The starting design is a 95-residue minibinder with four β-strands, and it finds no reliable position on its target, the protein with UniProt accession Q553D3. All structures and binding effects here are computed estimates that experiments would have to confirm.

Target: NRFKSVNELYSTELSYLNSLLILRDFYFIPMEVEARVTKLFKSEEINKVFSNLKSILQISTEITHLLEERLSVSPVKIGDIFVKFAPIFKIYVEYVNNFDKVAPQLKAMTENPQSKKFFSEQRNKSRVATDINSLLIMPVQRCPRYELLLREILKHTQEDHVEFKNIKSAYESIKDINKYINDR

Starting design: GSRVKILVIVMGDSPEKLREFAERVIEEARKLAEKLGGKITVVVTEDGNRLYIVITVEGLTPEEAKEIAERLKELAEELAKKLGLEVYIIVEIEK

Here is the predicted structure of the unmutated complex.
């Protein structure tokens, strides 16, 4: 059961990272190219849609890499990763606070038929059925998800396990960060 | 050999001070890596008023990895204070 809960943390982080990469590779980067080449988008519009996505992507990339390394070693130790990254998750405040502006911005942009065509074409290229709005909400949901995942891991970690102290600290740190994000 | 990875997140309202911070931290990291014979990789990401600096140094002894981490953390914290910037530092040492 502990093994399953730790693997769920990793597999959902990988899925999350892949979603962030789709946002970068099929939307953010191509939109910046169109802003330079065709002027279809303004930099201000792009920044309003994506906020600090690049920072969030970098953090998820590092977490994924660390989890992969730790899962290859026994006993599996991952709590310290989240203790160390918890203060950094404060950057999610910016993304979360900006999120209520994203859907209106995208709606305004897609009133232009060329922009609507662009988004449809990029969605087809990505081969992902979900629209860009469904991808963009994932960072809003991720930190609460970390709390739930860590709580489940802690539930399956015996008090005499070498990782108990770190998992408990990780859970408490993420819980505090989620409160911080929610209060802002 | 041992590998040290240092993630530095620096934030502030002055793009010029953020760039000064990054340049000085990276320069010191390169000097220390060269002195100790380590191979250094640096990735910098900019996002609004934030810089993310990932420094990896490979080919070190465990003692050398600890030394680089401590010196860079101390430098980054002192420099951020002098420049009026907020900084967060994560250090990971791998064998």

Mutations are always in the binder, and each design is compared with the parent, the best design so far.

T45W+Y52L changes strands 2 and 3, where neither old residue has a defined partner. The design fares just as poorly in silico and is set aside. It still has no settled position, leaving no contacts to interpret.

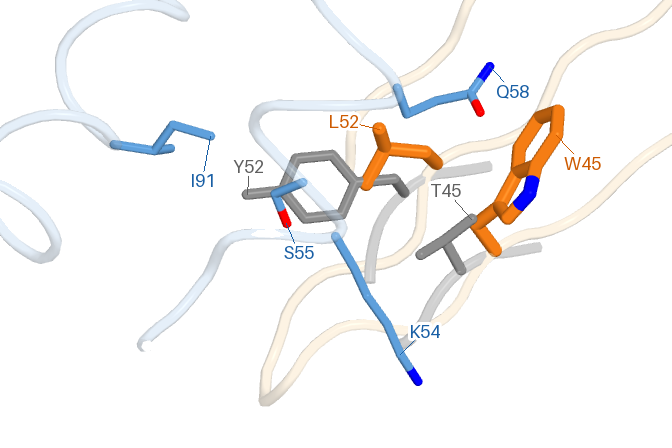
T45W+Y52L, with old side chains gray, new ones orange, and target K54, S55, Q58 and I91 blue. Here and below, any dashes link polar atoms that lie close in one sampled model; the text counts only contacts that most of the models share.

Y52M replaces the same tyrosine alone. Predicted binding is greatly improved, and this becomes the parent. The binder now docks, with M52 against target S55 and Q58. A flexible, nonpolar side chain may fit this helical surface more easily than tyrosine with its projecting hydroxyl.

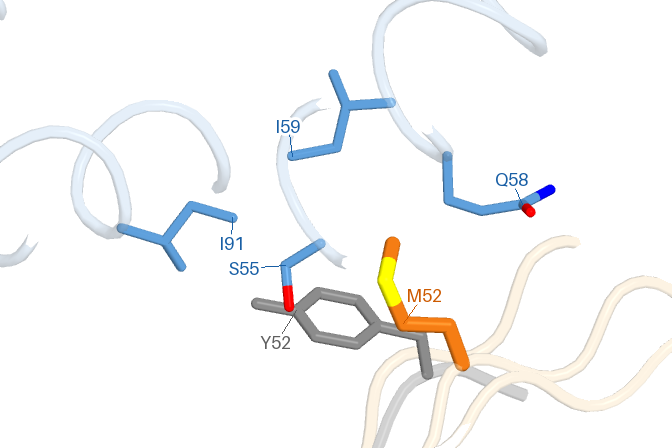
Y52M near target S55, Q58, I59 and I91.

M52I puts a branched side chain where methionine meets target S55 and Q58. It outperforms the parent in silico and is kept. I52 retains both partners, while binder T45 reaches target K54 and binder V54 reaches target Q58, suggesting that the sheet sits more snugly.

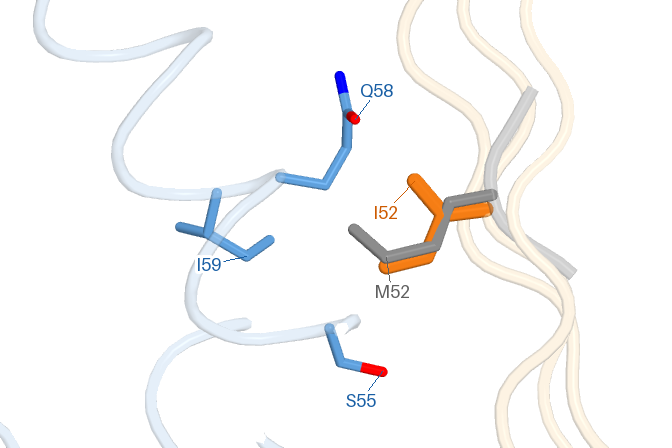
M52I beside target S55, Q58 and I59.

K5M+I52L alters the strand 1 lysine that forms a salt bridge with target E62, along with the contact to target S55 and Q58. The pair is predicted to be damaging and is dropped. L52 keeps its partners, but M5 only grazes target E62 and L66, and binder R3 loses its bridge to target E69. Lost charge pairing is a plausible cause.

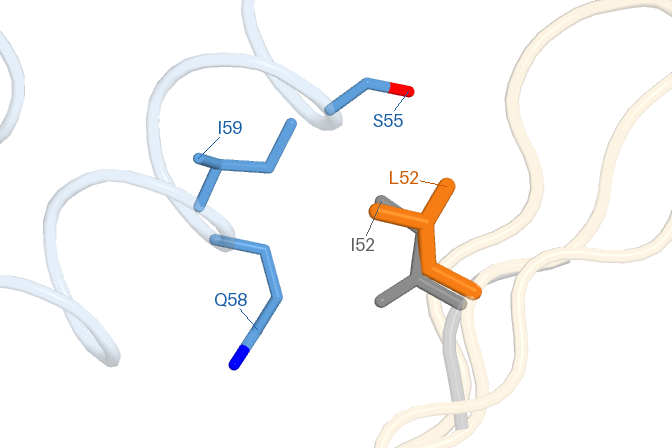
I52L with target S55, Q58 and I59.

I52L+V54I changes two strand 3 residues, the first touching target S55 and Q58, the second target Q58 and E62. Predicted binding is reduced, so the parent stays. Both positions keep their partners, but binder L7 leaves target E62 and binder T45 leaves target K54. Extra bulk may shift the sheet.

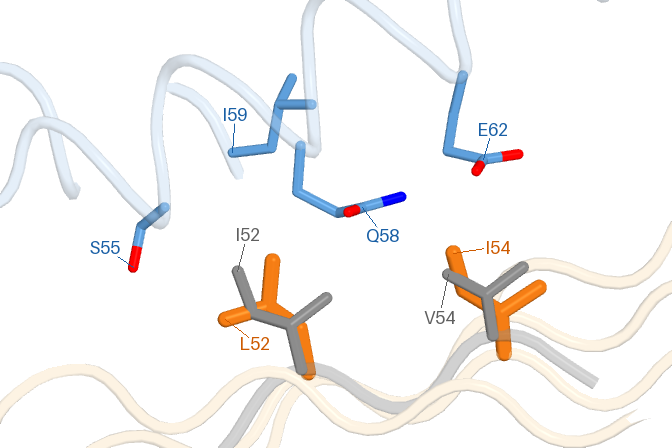
I52L+V54I facing target S55, Q58, I59 and E62.

I52L+T56V combines the swap at target S55 and Q58 with one at a strand 3 threonine that has no lasting target contact. The design is inferior by the score and is discarded. V56 also stays clear of the target, yet binder R3, L7 and I9 lose target E69, F85 and I88, respectively. Strand 1 seems to be loosened indirectly.

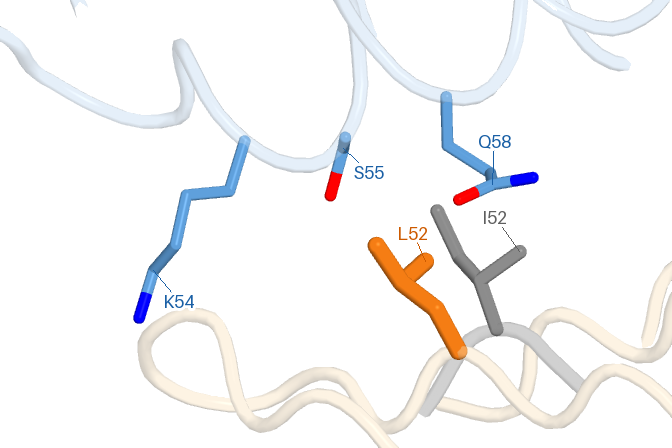
I52L near target K54, S55 and Q58.

K5R+I52L exchanges the lysine paired with target E62 and the isoleucine on target S55 and Q58. This combination is predicted to be advantageous, and both mutations carry forward. R5 keeps the bridge and also lies against target H65, which binder E94 now hydrogen-bonds; L52 keeps the same partners. Arginine's broad charged end probably helps by serving two target residues, though its effect is not isolated.

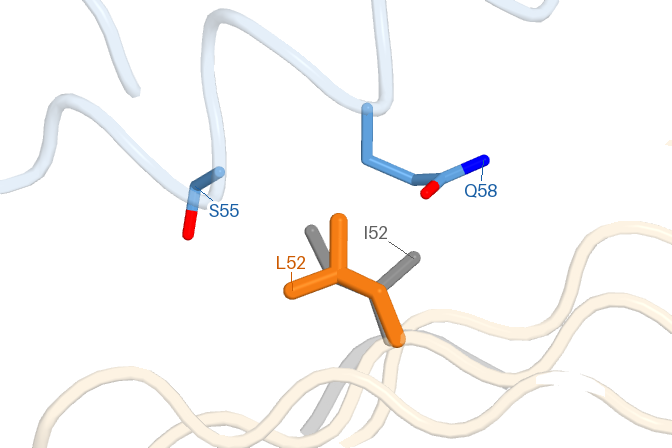
I52L against target S55 and Q58.

R5K+T45E changes the arginine on target E62 and H65 and the threonine on target K54. It underperforms badly in silico and is dropped. E45 gains a salt bridge to target K54, but K5 misses target H65, and binder R3 and L7 lose contacts too. The new bridge apparently cannot offset a loosened strand 1.

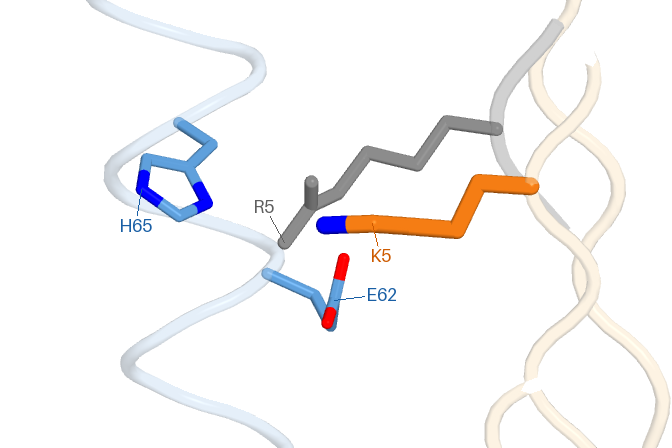
R5K beside target E62 and H65.

R5K+T45V replaces the same two residues, this time offering target K54 a nonpolar neighbor. Predicted binding is reduced, and the parent stands. V45 touches target K54 and Q58, while K5 holds only target E62. The smaller loss suggests that valine suits position 45 better than glutamate does.

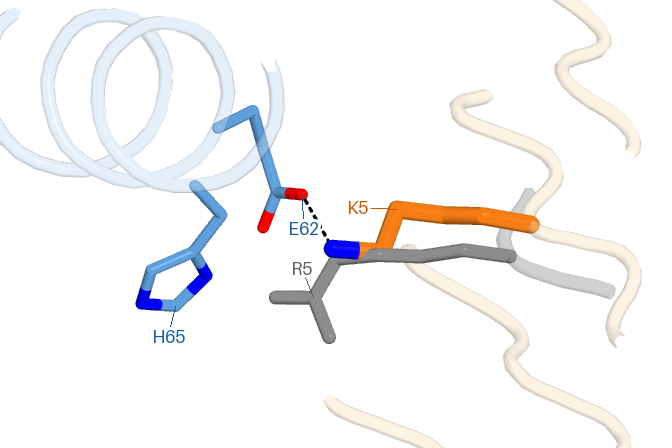
R5K with target E62 and H65.

R5K+I90Y joins that reversion to a change in strand 4, where isoleucine nestles among target K84, F85 and I88. The result is far inferior by the score and is not kept. Y90 reaches target L66 but gives up target I88, and K5 again lacks target H65. A large, polar-tipped ring may fit this mostly nonpolar patch poorly.

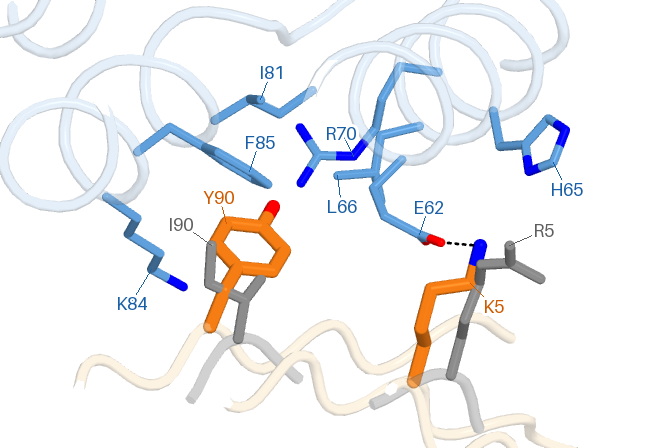
R5K+I90Y among target E62, H65, L66, K84 and F85.

R5K+V54T pairs the reversion with replacement of the valine resting on target Q58 and E62. It is predicted to be strongly damaging and is discarded. T54 merely brushes target Q58, and binder L7 loses target E62 and F85. Threonine matches valine in shape, so trading a methyl for a hydroxyl may add to any cost of losing arginine.

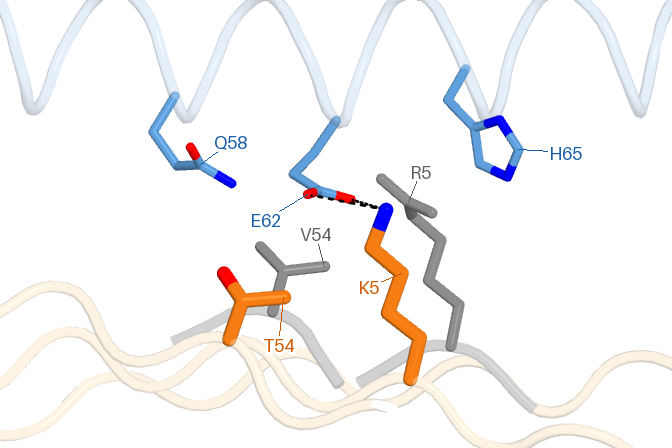
R5K+V54T near target Q58, E62 and H65.

R5K+Y88F makes the reversion and removes the hydroxyl from a strand 4 ring lying on target P87 and I88. The design underperforms in silico, leaving the parent in place. F88 keeps both partners, so the loss may owe more to R5K, although the two cannot be separated.

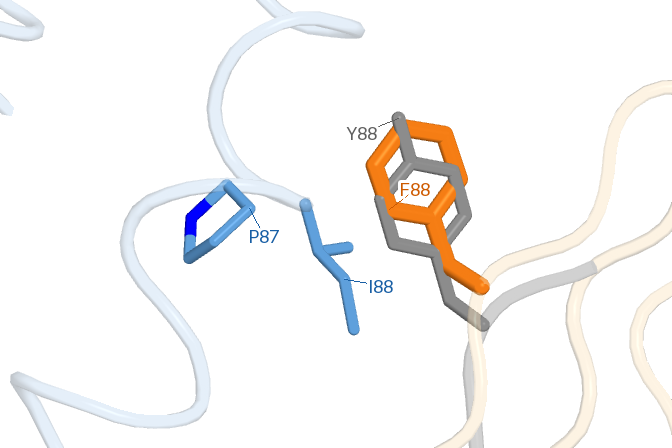
Y88F against target P87 and I88.

In V8I+I9M+M11E+L52F+E94R, binder V8 and M11 begin without steady partners, I9 touches target I88 and I91, and L52 touches target S55 and Q58. Binder E94 hydrogen-bonds target H65 but sits near the like-charged target E69. Predicted binding is improved, and all five are kept. F52 extends to target I59, and R94 rests on target E69 without the repulsion, though it gives up target H65. M9 keeps its partners, E11 skims target I91, and I8 stays uninvolved. Fuller packing and better charge matching are plausible reasons, but no one mutation can be credited.

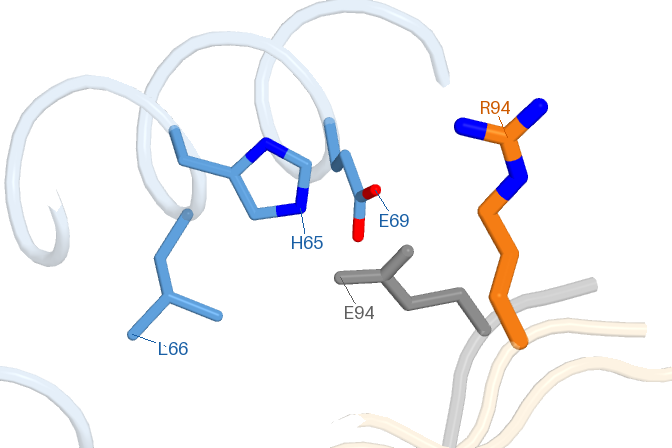
E94R near target H65, L66 and E69.

T41R changes a strand 2 residue with no regular target contact. It is predicted to be tolerated, without benefit, and is not adopted. The arginine finds no partner either.

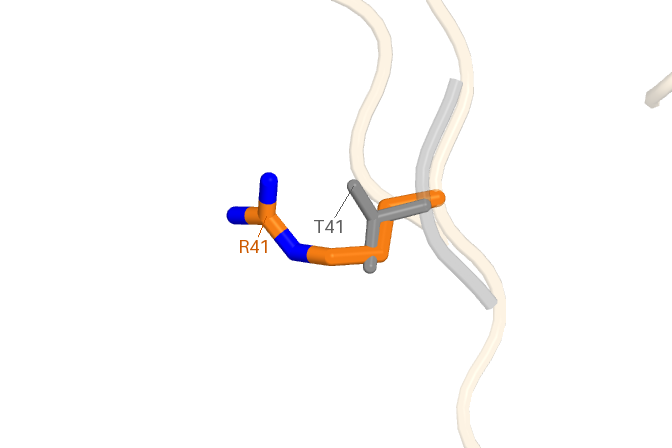
T41R, with no target residue close enough to draw.

F52N puts a small amide in place of the ring covering target S55, Q58 and I59. Predicted binding is sharply reduced, so phenylalanine stays. N52 hydrogen-bonds target S55 but loses the other two. One polar bond seems a poor substitute for broad nonpolar packing here.

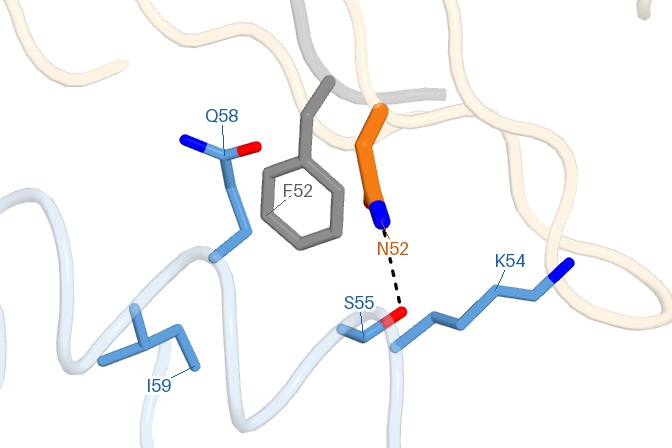
F52N beside target K54, S55, Q58 and I59.

L7F+L60V changes one leucine that touches target E62 and F85 and another without a steady target partner. The design is about level by the score, and the parent remains. F7 keeps the same partners; binder R5 gains packing on target E62 while binder F52 loses target I59, perhaps an even trade.

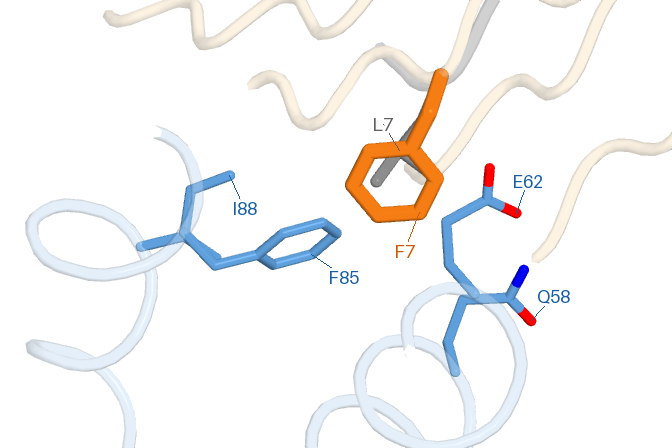
L7F among target Q58, E62, F85 and I88.

L7F+T41R+E58K again replaces the leucine on target E62 and F85, now with two residues outside the interface. It is slightly superior by the score and becomes the parent. F7 has the same partners as leucine, and binder R41 and K58 make no steady target contact, so the contacts do not explain the small gain.

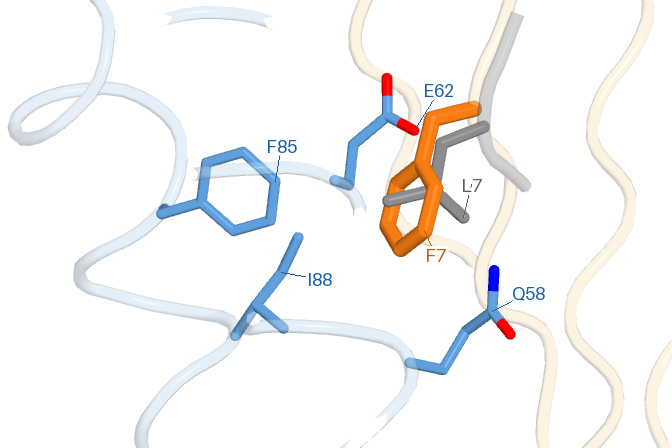
L7F with target Q58, E62, F85 and I88.

E92K reverses the charge of a strand 4 glutamate that touches target L66, bridges to target R70 and lies close to target E69. The mutation is predicted to be severely damaging and is rejected. K92 bridges to target E69 instead of R70, while binder R3 loses its own bridge to E69. With binder R3 and R94 already serving that target glutamate, another positive charge probably competes with them.

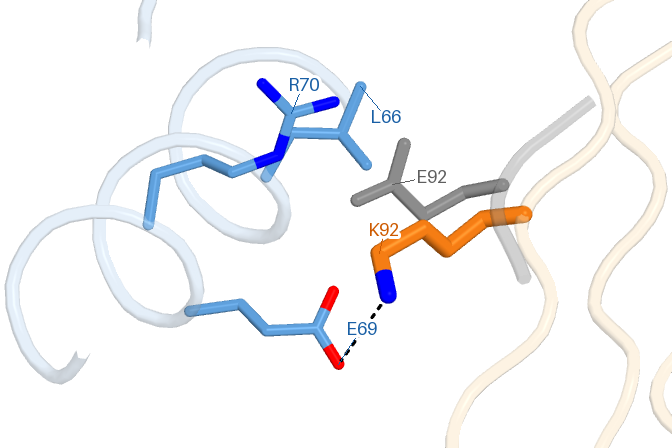
E92K beside target L66, E69 and R70.

R94N shortens the arginine that, in this parent, bridges to target E69 and hydrogen-bonds target S72. Predicted binding is essentially unchanged, and arginine stays. N94 hardly reaches target E69, suggesting that those polar contacts contribute little.

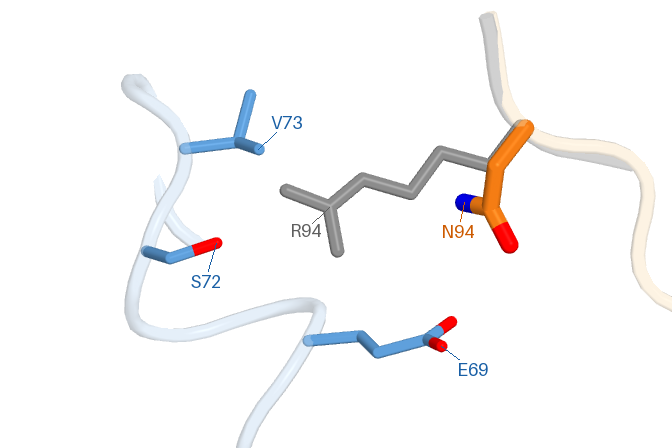
R94N near target E69, S72 and V73.

The best design overall is K5R+L7F+V8I+I9M+M11E+T41R+Y52F+E58K+E94R. It far outperforms the start in silico and has a confidently modelled interface.

Final design: GSRVRIFIMVEGDSPEKLREFAERVIEEARKLAEKLGGKIRVVVTEDGNRLFIVITVKGLTPEEAKEIAERLKELAEELAKKLGLEVYIIVEIRK

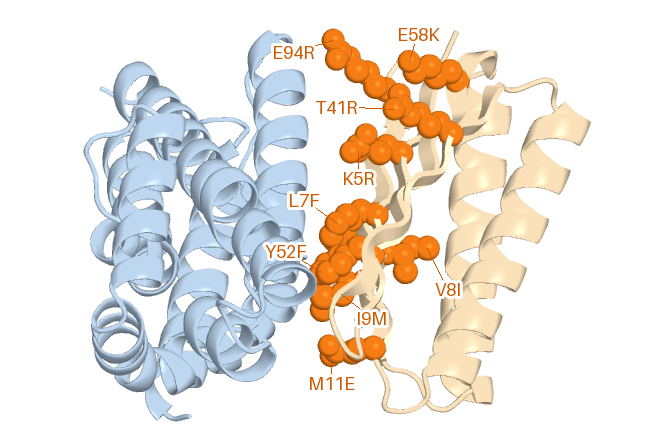
The final complex, with the target pale blue, the binder pale orange, and side chains that differ from the start as orange spheres.

The predictions favor a sheet laid against the target's helices, with nonpolar packing bordered by matched charges. Binder position 52 wants a hydrophobic side chain against target S55 and Q58: isoleucine surpasses methionine, phenylalanine serves in the best design, and asparagine and the starting tyrosine fare poorly. Nonpolar residues at binder positions 7, 9 and 90, with the ring at 88, cover target F85, P87, I88 and I91.

Among the charges, the predictions favor binder E92 opposite target R70 and, on evidence from combined mutations, binder R5 across target E62 and H65. Binder R3 pairs with target E69, a bridge that several inferior designs lose. Binder position 41 accepts threonine or arginine, and 94 accepts arginine or asparagine. The clearest things to avoid in the binder are a small polar residue at 52 and lysine at 92. Glutamate at 45, threonine at 54 and tyrosine at 90 also look unfavorable, though each appears only alongside R5K.